# Side-chain choices in a minibinder for a Methylococcus DUF5063 protein

The target was a DUF5063 domain-containing protein from Methylococcus, possibly just one domain of it. Its site combined helical surfaces with neighbouring loops and offered a mix of hydrophobic, aromatic and acidic side chains.

Target sequence: MKGCATSSVATSTSSPAQFAKIAEKFCRLVEGFARYEPQDWLALIARELGPLETAVRELAGRAGIGDYSMLADIEQRHRMYVELKTFLDGMDDYWTEADLEAGDGVMTGSLSDNVTEIYFALKRGLAHWNKGPAEAGAAVGEWLSGFEVNWGYHLANLRSQLKHKATLH

Starting binder, 80 residues: MSKEIKEKVKKVNEKISEYLEVLAEKSGKYAPFAKNFIEAQELMKERANNIDNPEPREELVIYIIQKSRQLAKRVKQFLQ

The predicted pose of the binder on its target:
């Protein structure tokens, strides 16, 4: 039955396309945050993190660390961070192990920061992706370099924290 | 810009300068991180000293400090 073969062949030739689809879904969920109660939104976000991580690890390619830009979209990232932080309210901050080791009573973990950093990294690659196949390599490069340097850490932190919160329901 | 924020910028830029010296001693693989830190240093100094810079300059500077600290931590882990 060859109708199902699209999954196997498409997976081999469509790993970037599969990632783009998952990235688009995640970005739409982030953009639509105001439609939800915060806890419902976090549950939906949590459901997307596993597929997103699996998809990025299946991307083939190399990315140079030098492609990463810490200041890219910095004002827009700050704005989204503030919006999501306000939306999540008392659910946003969490203790990291480094905070506990420091012992200064300061929480540095932030769900809104994690989501913001993932969102903008995905959007930057999608901007390349949406220009067509000639830009697909640039899209993958953007996603992989950002994953190694930045949003991969945010994804891991977000997954860990939301897995904990999910067990409380 | 408040005195407290100006002091934070000064201290963060001193730590960045220390990292830049370490990065200069390492292979070219880590040289791209130096660019990010230099740009952050320059922007934070510009915003901290710009009397005419409108709001929300303090909030954005604090945000850039946060991002700089996050990157520095990851670079430190790479160097280990």
């Amino acid at each position: 039955m060859k109708g199902c073969a699209t999954s196997s062949v498409a997976t081999s030739t469509s790993s970037p396309a599969q990632f783009a689809k998952i990235a688009e879904k995640f970005c739409r969920l982030v953009e639509g945050f105001a439609r939800y109660e915060p806890q419902d939104w976090l549950a939906l976000i949590a459901r997307e993190l596993g597929p997103l991580e699996t998809a990025v690890r299946e991307l083939a390619g190399r990315a140079g660390i030098g492609d990463y830009s810490m200041l890219a979209d910095i004002e827009q990232r700050h704005r989204m961070y503030v919006e999501l932080k306000t939306f999540l309210d008392g659910m946003d901050d969490y203790w990291t192990e480094a905070d506990l080791e420091a012992g200064d009573g300061v929480m540095t973990g932030s769900l809104s920061d994690n989501v913001t950093e993932i969102y903008f990294a995905l959007k930057r690659g999608l901007a390349h992706w949406n220009k067509g196949p000639a830009e697909a390599g640039a899209a993958v490069g953007e996603w992989l370099s950002g994953f190694e340097v930045n949003w991969g850490y945010h994804l891991a932190n977000l997954r860990s924290q939301l897995k904990h919160k999910a067990t409380l329901h | 810009m408040s005195k407290e924020i100006k002091e934070k910028v000064k201290k963060v830029n001193e730590k960045i300068s220390e990292y830049l010296e370490v990065l200069a001693e390492k292979s070219g693989k880590y040289a791209p991180f130096a660019k990010n830190f230099i740009e952050a240093q320059e922007l934070m100094k510009e915003r901290a000293n710009n009397i005419d810079n409108p709001e929300p300059r303090e909030e954005l500077v604090i945000y850039i400090i946060q991002k700089s600290r996050q990157l520095a931590k990851r670079v430190k882990q790479f160097l280990q």

Structures and binding outcomes alike were computed, not measured. The binder met the site with helices 2 and 3. Every replacement was made in the binder, and each candidate was compared with its parent, the best design up to that point.

## The helical face around target His78

The first candidate combined asparagine 50 to lysine, tyrosine 63 to tryptophan, glutamine 66 to methionine and arginine 69 to serine. The prediction flagged an affinity gain. Binder Trp63 still lay against target Ile74, His78 and Tyr81, though without the tyrosine's hydrogen bond to Glu117. Where glutamine had only grazed the surface, Met66 settled against target Tyr81, Thr108 and Asp113, plausibly filling space better. Binder Lys50 made no lasting contact and Ser69 very little. The binder also repositioned, pairing its Lys29 with target Glu148, so no single replacement could take credit. All four were carried forward.

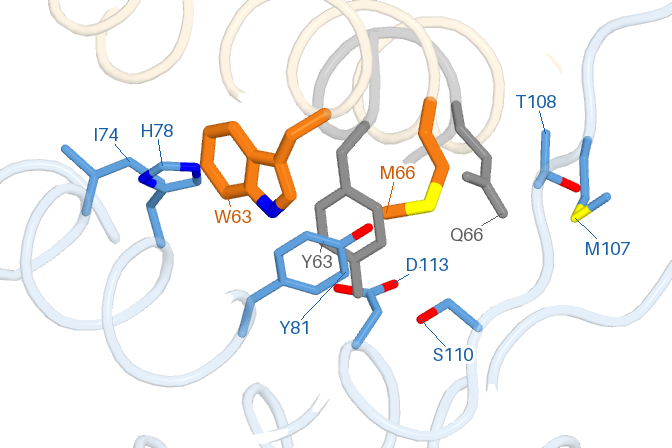
Tyrosine 63 to tryptophan and glutamine 66 to methionine near target Ile74, His78, Tyr81 and Thr108, with the old binder overlaid on the new pose, old side chains gray, new ones orange and target residues blue. Throughout, dashed lines are the polar contacts of just the one model drawn; a bond that most other predictions lack is treated as absent in the text.

With phenylalanine 37 to leucine, leucine 43 to lysine, arginine 47 to lysine and leucine 60 to alanine, the complex was likely far looser than the parent's. Binder Lys47 kept its charge but lost the salt bridge to target Glu75, and Ala60 hardly reached His78. Leu37 still met target Met70, and Lys43 gained contact with Ile74. The shorter side chains at 47 and 60 were reasonable suspects.

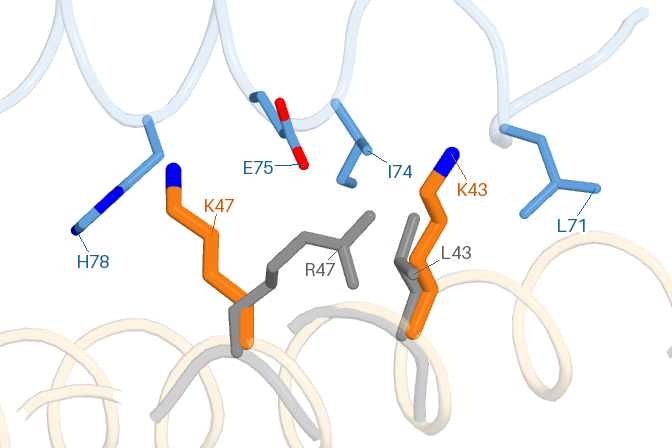
Arginine 47 to lysine and leucine 43 to lysine beside target Leu71, Ile74, Glu75 and His78.

Once phenylalanine 33 to leucine, arginine 47 to tyrosine, glutamine 70 to asparagine and arginine 74 to valine were introduced, binding was expected to fall sharply. The binder moved, and its Leu33 met target Ile65 instead of the Tyr68, Met70, Val149 and Asn150 cluster. Tyr47 could not form the salt bridge. Asn70 traded hydrogen bonds with target Thr108 and Asp113 for one with His154, while Val74 had no polar tip to bond with Val149 or Asn150.

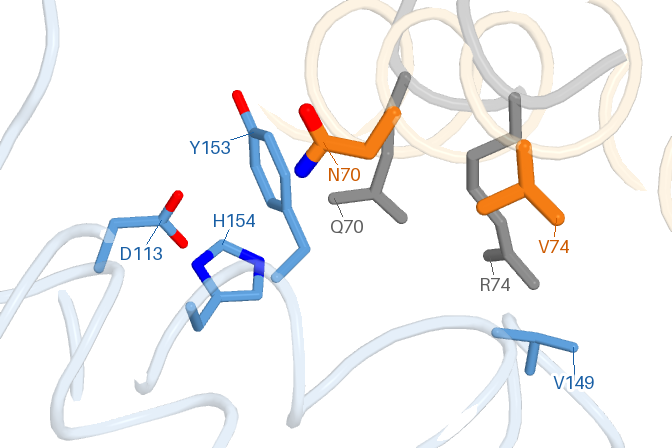
Glutamine 70 to asparagine and arginine 74 to valine near target Asp113, Val149, Tyr153 and His154, with the old binder overlaid on the new pose.

In the candidate with methionine 44 to phenylalanine and glutamate 59 to glutamine, predicted binding was much weaker. Flexible Met44 had spanned target Ile74, Glu75 and His78, whereas the rigid ring reached only Ile74, suggesting a poorer fit. Binder Gln59 also dropped the glutamate's hydrogen bond to target His78.

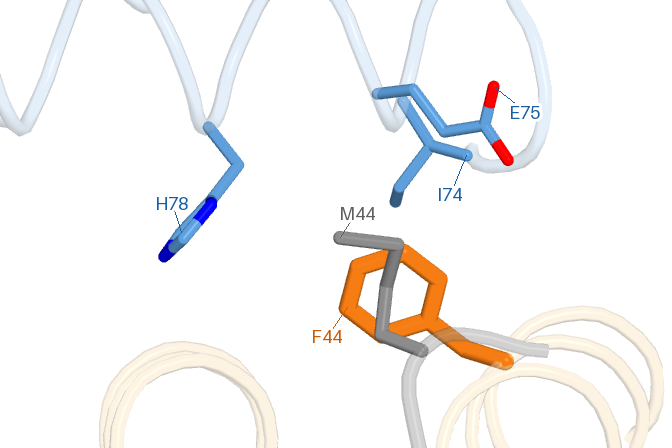
Methionine 44 to phenylalanine beside target Ile74, Glu75 and His78.

Leucine 43 to glycine with tryptophan 63 to glutamine drew a flag for a large predicted affinity loss. Binder Gln63 hydrogen-bonded to target His78 but left Tyr81, and the binding position changed. Leu43 had contributed little contact, but glycine may have loosened helix 2, while glutamine offered no ring to the target's aromatic patch.

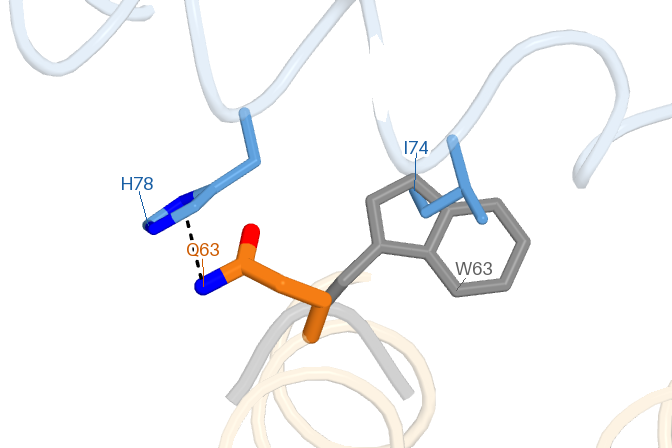
Tryptophan 63 to glutamine near target Ile74 and His78, with the old binder overlaid on the new pose.

The complex bearing leucine 43 to asparagine, arginine 47 to tyrosine, glutamate 59 to asparagine and isoleucine 65 to alanine was probably much looser. Binder Asn43 gained hydrogen bonds to the target backbone at Met70 and Leu71, and Tyr47 gained one to His78. Against that, the salt bridge to target Glu75 disappeared, Asn59 only brushed His78, and Ala65 lost a faint contact with Val106. New hydrogen bonds alone did not ensure a better prediction.

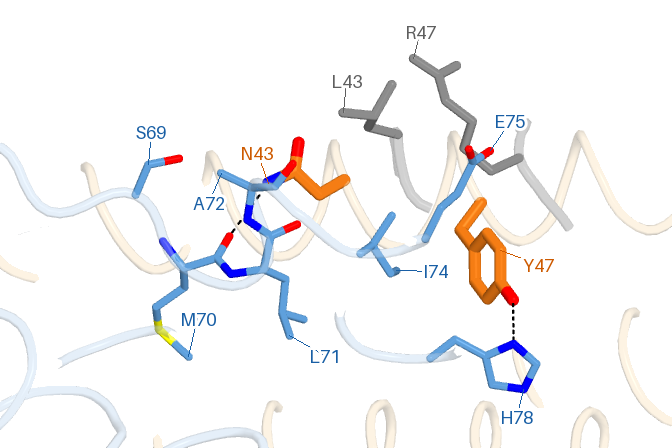
Arginine 47 to tyrosine and leucine 43 to asparagine near target Met70, Leu71, Glu75 and His78, with the old binder overlaid on the new pose.

## The loops around target Met70 and Val149

After phenylalanine 33 to glutamine, glutamate 59 to glutamine, lysine 67 to histidine and glutamine 70 to leucine, binding was expected to decrease greatly. No reliable arrangement emerged, so the new contacts were unknown. Chemically, the binder had given up a ring between the target's loops, the charge paired with target Asp113 and Glu117, and the amide bonded to Thr108 and Asp113.

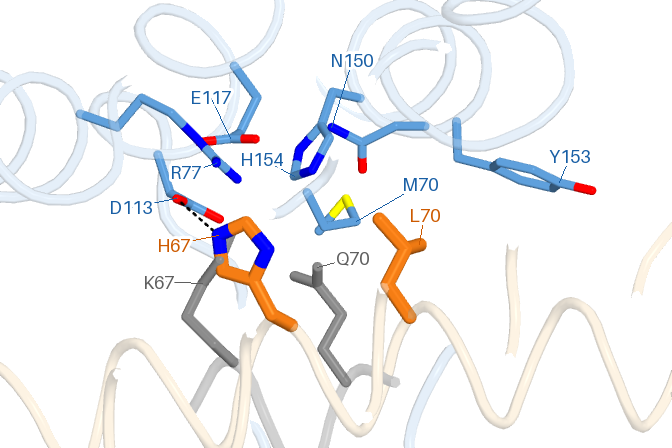
Glutamine 70 to leucine and lysine 67 to histidine near target Asp113, Glu117 and Tyr153.

With phenylalanine 33 to threonine, phenylalanine 37 to methionine, tryptophan 63 to isoleucine and serine 69 to glutamine, the modelled association was far weaker. Again the binder could not be placed with confidence. Removing the rings that had covered target Met70, Val149 and Tyr81 offered a plausible explanation, particularly as threonine and isoleucine are smaller and less suited to helices.

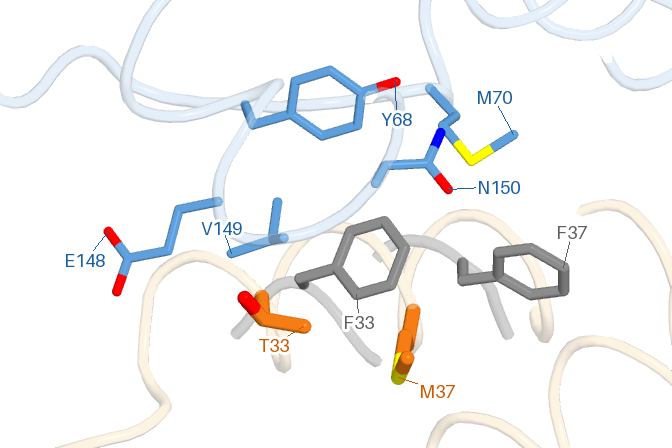
Phenylalanine 33 to threonine and phenylalanine 37 to methionine near target Tyr68, Met70 and Val149, with the variant overlaid on the earlier pose.

Proline 32 to lysine with glutamate 59 to glutamine was flagged for a predicted affinity gain. Proline had made no lasting contact in the parent, while binder Lys32 formed a salt bridge with target Asp67. Gln59 exchanged the hydrogen bond to target His78 for contact with Val82, and binder Lys73 engaged target Ala98 and Asp99. Since Gln59 had also appeared in much weaker candidates, Lys32 was the more tempting explanation, though it was never tested alone. Both replacements joined the parent.

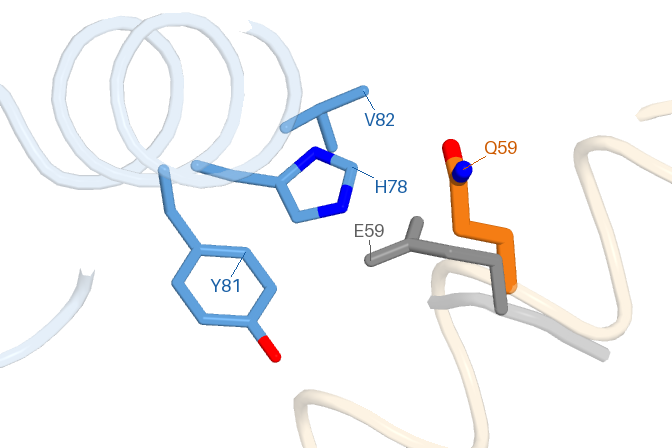
Glutamate 59 to glutamine beside target His78, Tyr81 and Val82.

The complex carrying arginine 47 to histidine and arginine 74 to leucine was likely looser than the new parent's. Binder His47 reduced the salt bridge with target Glu75 to a hydrogen bond. Leu74 stayed against target Tyr153 but lost the hydrogen bonds to Asn150 and the Val149 backbone. Arginine apparently suited this spot by combining a greasy stem with a polar tip.

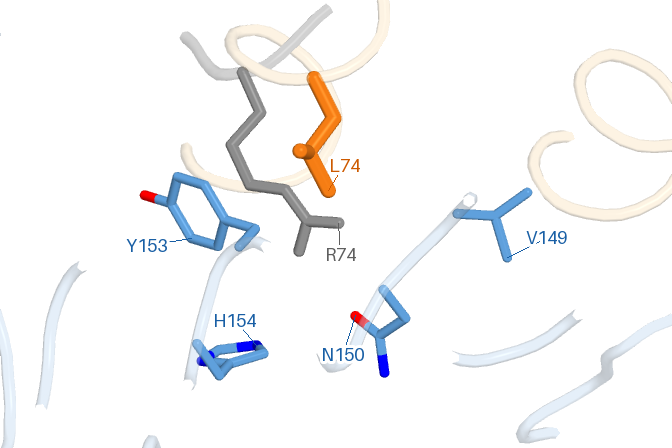
Arginine 74 to leucine near target Val149, Asn150, Tyr153 and His154.

With phenylalanine 33 to tryptophan and leucine 60 to phenylalanine, binding was expected to drop steeply. Binder Trp33 retained only target Val149 from the phenylalanine's cluster, Phe60 still met His78, and the binder sat differently. Considering the earlier substitutions at 33, the space seemed to need phenylalanine's particular shape, not simply bulk.

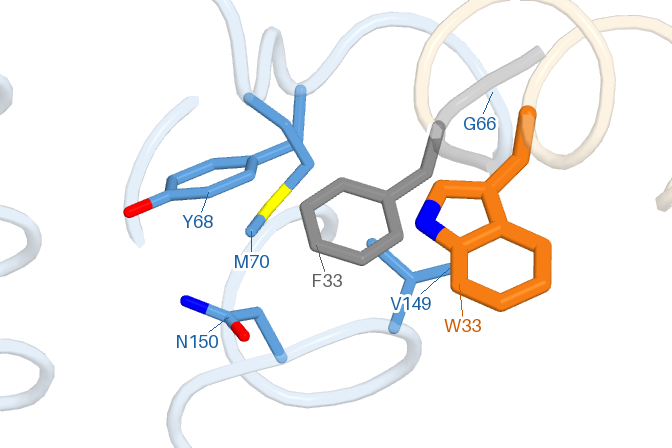
Phenylalanine 33 to tryptophan near target Tyr68, Met70, Val149 and Asn150.

## The acidic patches and the rim

For serine 27 to aspartate, arginine 47 to alanine, leucine 60 to lysine and isoleucine 65 to tyrosine, computed binding was much weaker. Binder Lys60 took over the salt bridge to target Glu75 that Ala47 surrendered, and Tyr65 rested on Val106. However, the binder moved and its Lys29 separated from target Glu148. Asp27 may have been repelled by that same glutamate, which serine had lightly touched.

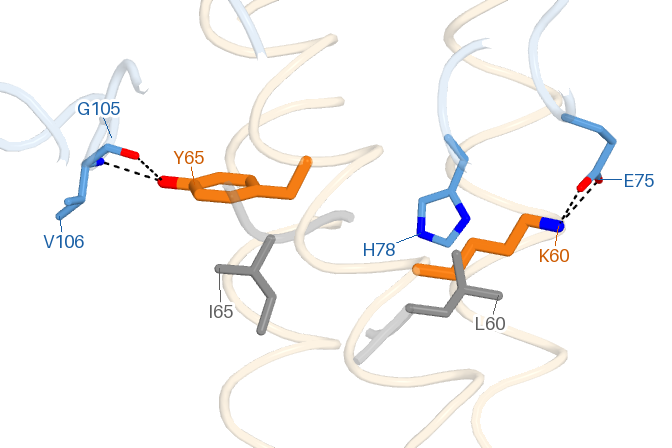
Leucine 60 to lysine and isoleucine 65 to tyrosine near target Glu75, His78 and Val106.

Tyrosine 30 to phenylalanine with lysine 67 to asparagine raised a flag for a large predicted loss of affinity. Short, neutral Asn67 lost the salt bridges to target Asp113 and Glu117, suggesting that this acidic pair wanted a long, positive partner. Binder Phe30 also drew back from target Val149.

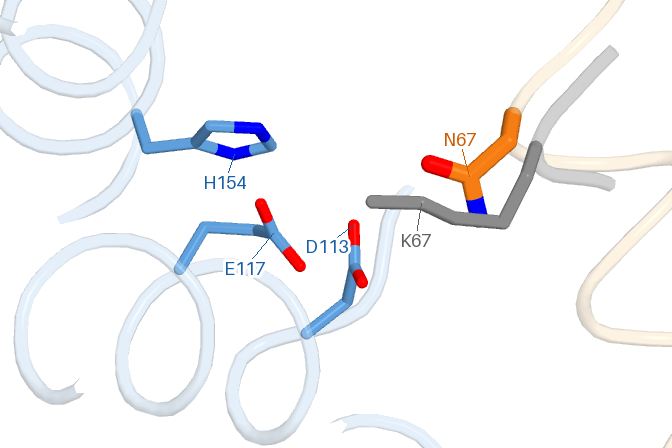
Lysine 67 to asparagine near target Asp113, Glu117 and His154.

The complex with phenylalanine 37 to tyrosine and glutamate 39 to arginine was likely about as tight as the parent's. Binder Tyr37 preserved the ring contact with target Met70, and Arg39 leaned more fully on Leu71. An added hydroxyl and a reversed charge thus seemed tolerable together, but neither was kept.

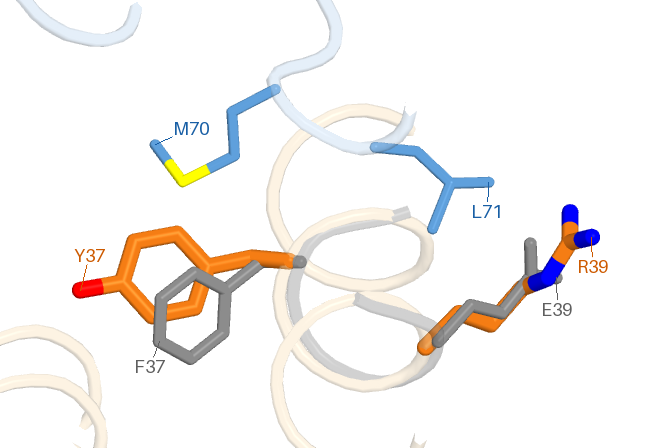
Phenylalanine 37 to tyrosine and glutamate 39 to arginine beside target Met70 and Leu71.

Once asparagine 13 to leucine and tryptophan 63 to tyrosine were in place, binding was expected to increase. The restored Tyr63 met target His78 and Tyr81 but not Ile74, while binder Glu39 settled against target Leu71. Position 13, in helix 1, had no lasting target contact with either residue. These contacts did not really explain the gain, though leucine might have steadied the binder's fold. This candidate became the parent.

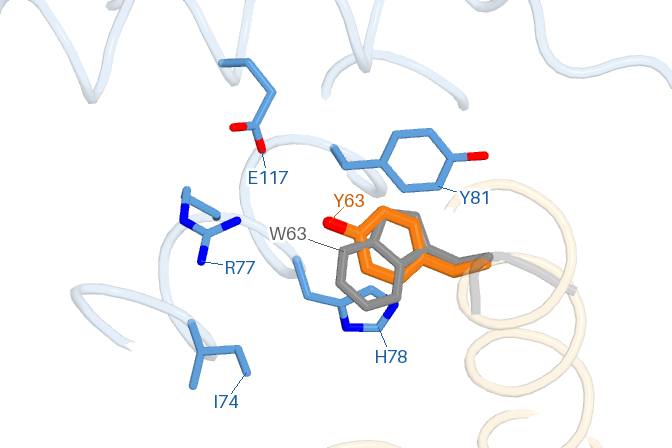
Tryptophan 63 to tyrosine near target Ile74, His78, Tyr81 and Glu117.

In the candidate with glutamate 39 to valine, arginine 47 to asparagine, lysine 73 to asparagine and arginine 74 to leucine, predicted binding was far weaker. Binder Lys73 had formed salt bridges with target Asp99 and Asp104 and a hydrogen bond to the Val106 backbone, all absent with asparagine. Leu74 again lacked the arginine's hydrogen bonds, Val39 left target Leu71, and the binder was displaced. Arg47 had only skimmed target Glu75 in this parent, so little contact was lost there.

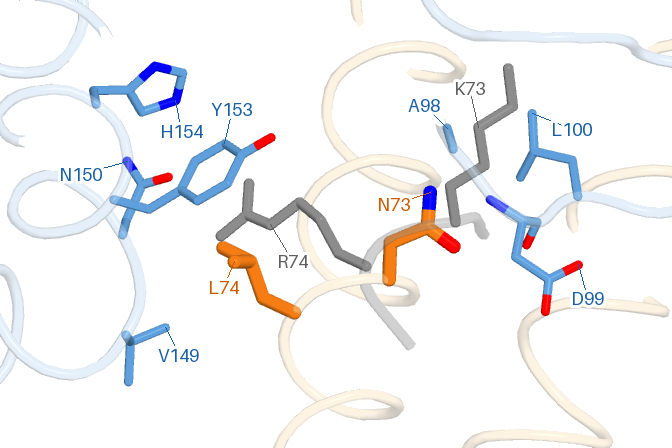
Lysine 73 to asparagine and arginine 74 to leucine near target Ala98, Asp99, Asn150 and Tyr153.

Glutamate 39 to phenylalanine with arginine 74 to valine was flagged for a steep predicted affinity loss. Binder Phe39 did not engage target Leu71, and Val74 touched Val149 without hydrogen bonding. As the binder reoriented, its Phe33 left target Met70 and Asn150, hinting that Arg74 helped hold the neighbouring ring in place.

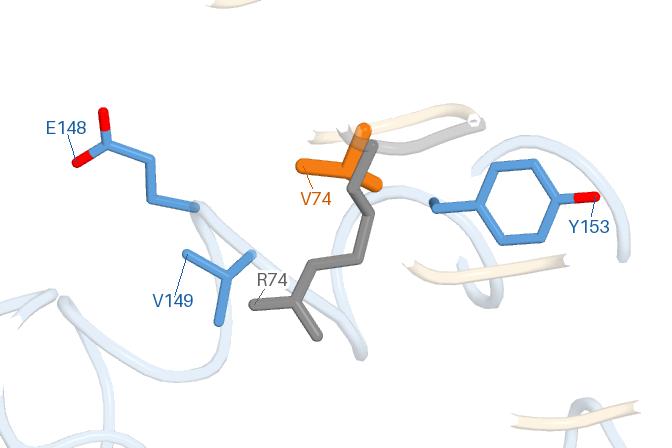
Arginine 74 to valine near target Glu148, Val149 and Tyr153, with the old binder overlaid on the new pose.

With tyrosine 30 to phenylalanine and phenylalanine 37 to leucine, the complex was likely much looser. Despite the conservative chemistry, binder Phe30 lost target Val149, Leu37 lost Met70, and the binder slid. The ring at 37 may have given useful reach. Tyr30's hydroxyl had no listed bond in the parent, so the contacts left its role unexplained.

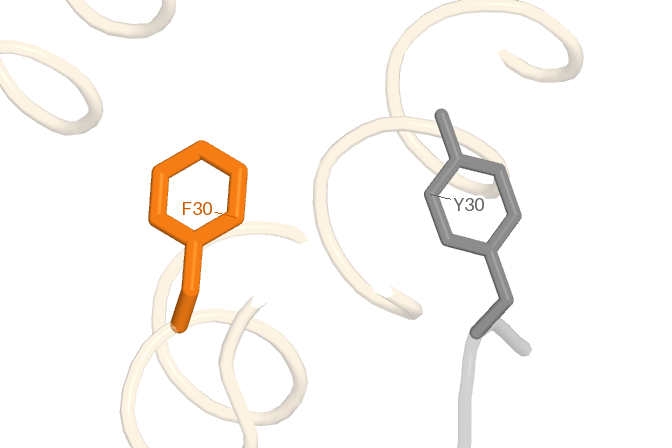
Tyrosine 30 to phenylalanine, with the old binder overlaid on the new pose and no target residue near enough to draw.

## What the target wanted across the site

The best design was the candidate that introduced Leu13 and restored Tyr63, while inheriting Lys32, Lys50, Gln59, Met66 and Ser69. Its interface was confidently modelled, and its predicted binding was far better than the start's.

Final sequence: MSKEIKEKVKKVLEKISEYLEVLAEKSGKYAKFAKNFIEAQELMKERANKIDNPEPREQLVIYIIMKSSQLAKRVKQFLQ

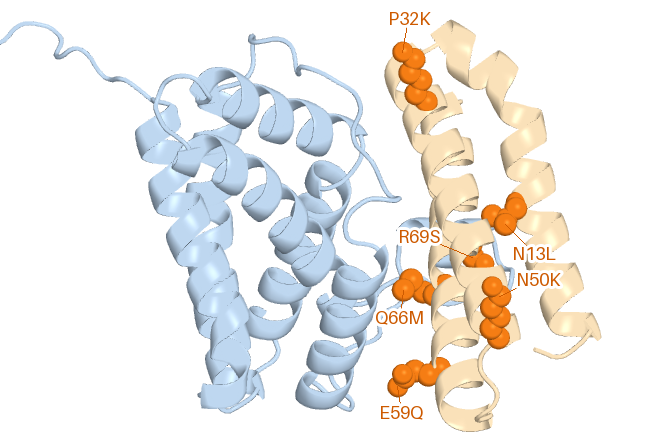
The final complex, with the target pale blue, the binder pale orange and side chains differing from the start as orange spheres.

Because replacements always came in groups, individual preferences remained inferences. On binder helix 2, the predictions favored Phe33 between the target's Met70 and Val149 loops, Tyr30 beside Val149, a phenylalanine or tyrosine at 37, and flexible Met44 against Ile74. On helix 3, they favored Leu60, an aromatic residue at 63 and Met66 across the target's His78 and Tyr81 patch.

The acidic surface suited long, positive side chains: binder Lys29 by target Glu148, Lys32 by Asp67, Lys67 by Asp113 and Glu117, and Lys73 by Asp99 and Asp104. Binder Gln70 and Arg74 supplied hydrogen bonds to target loop backbone. Keeping Arg47 was also favored, although its final contact was faint.

The predictions argued against resizing Phe33, removing the rings at 37 or 63, shortening the lysines at 67 and 73, or exchanging Arg74 for a purely hydrophobic side chain.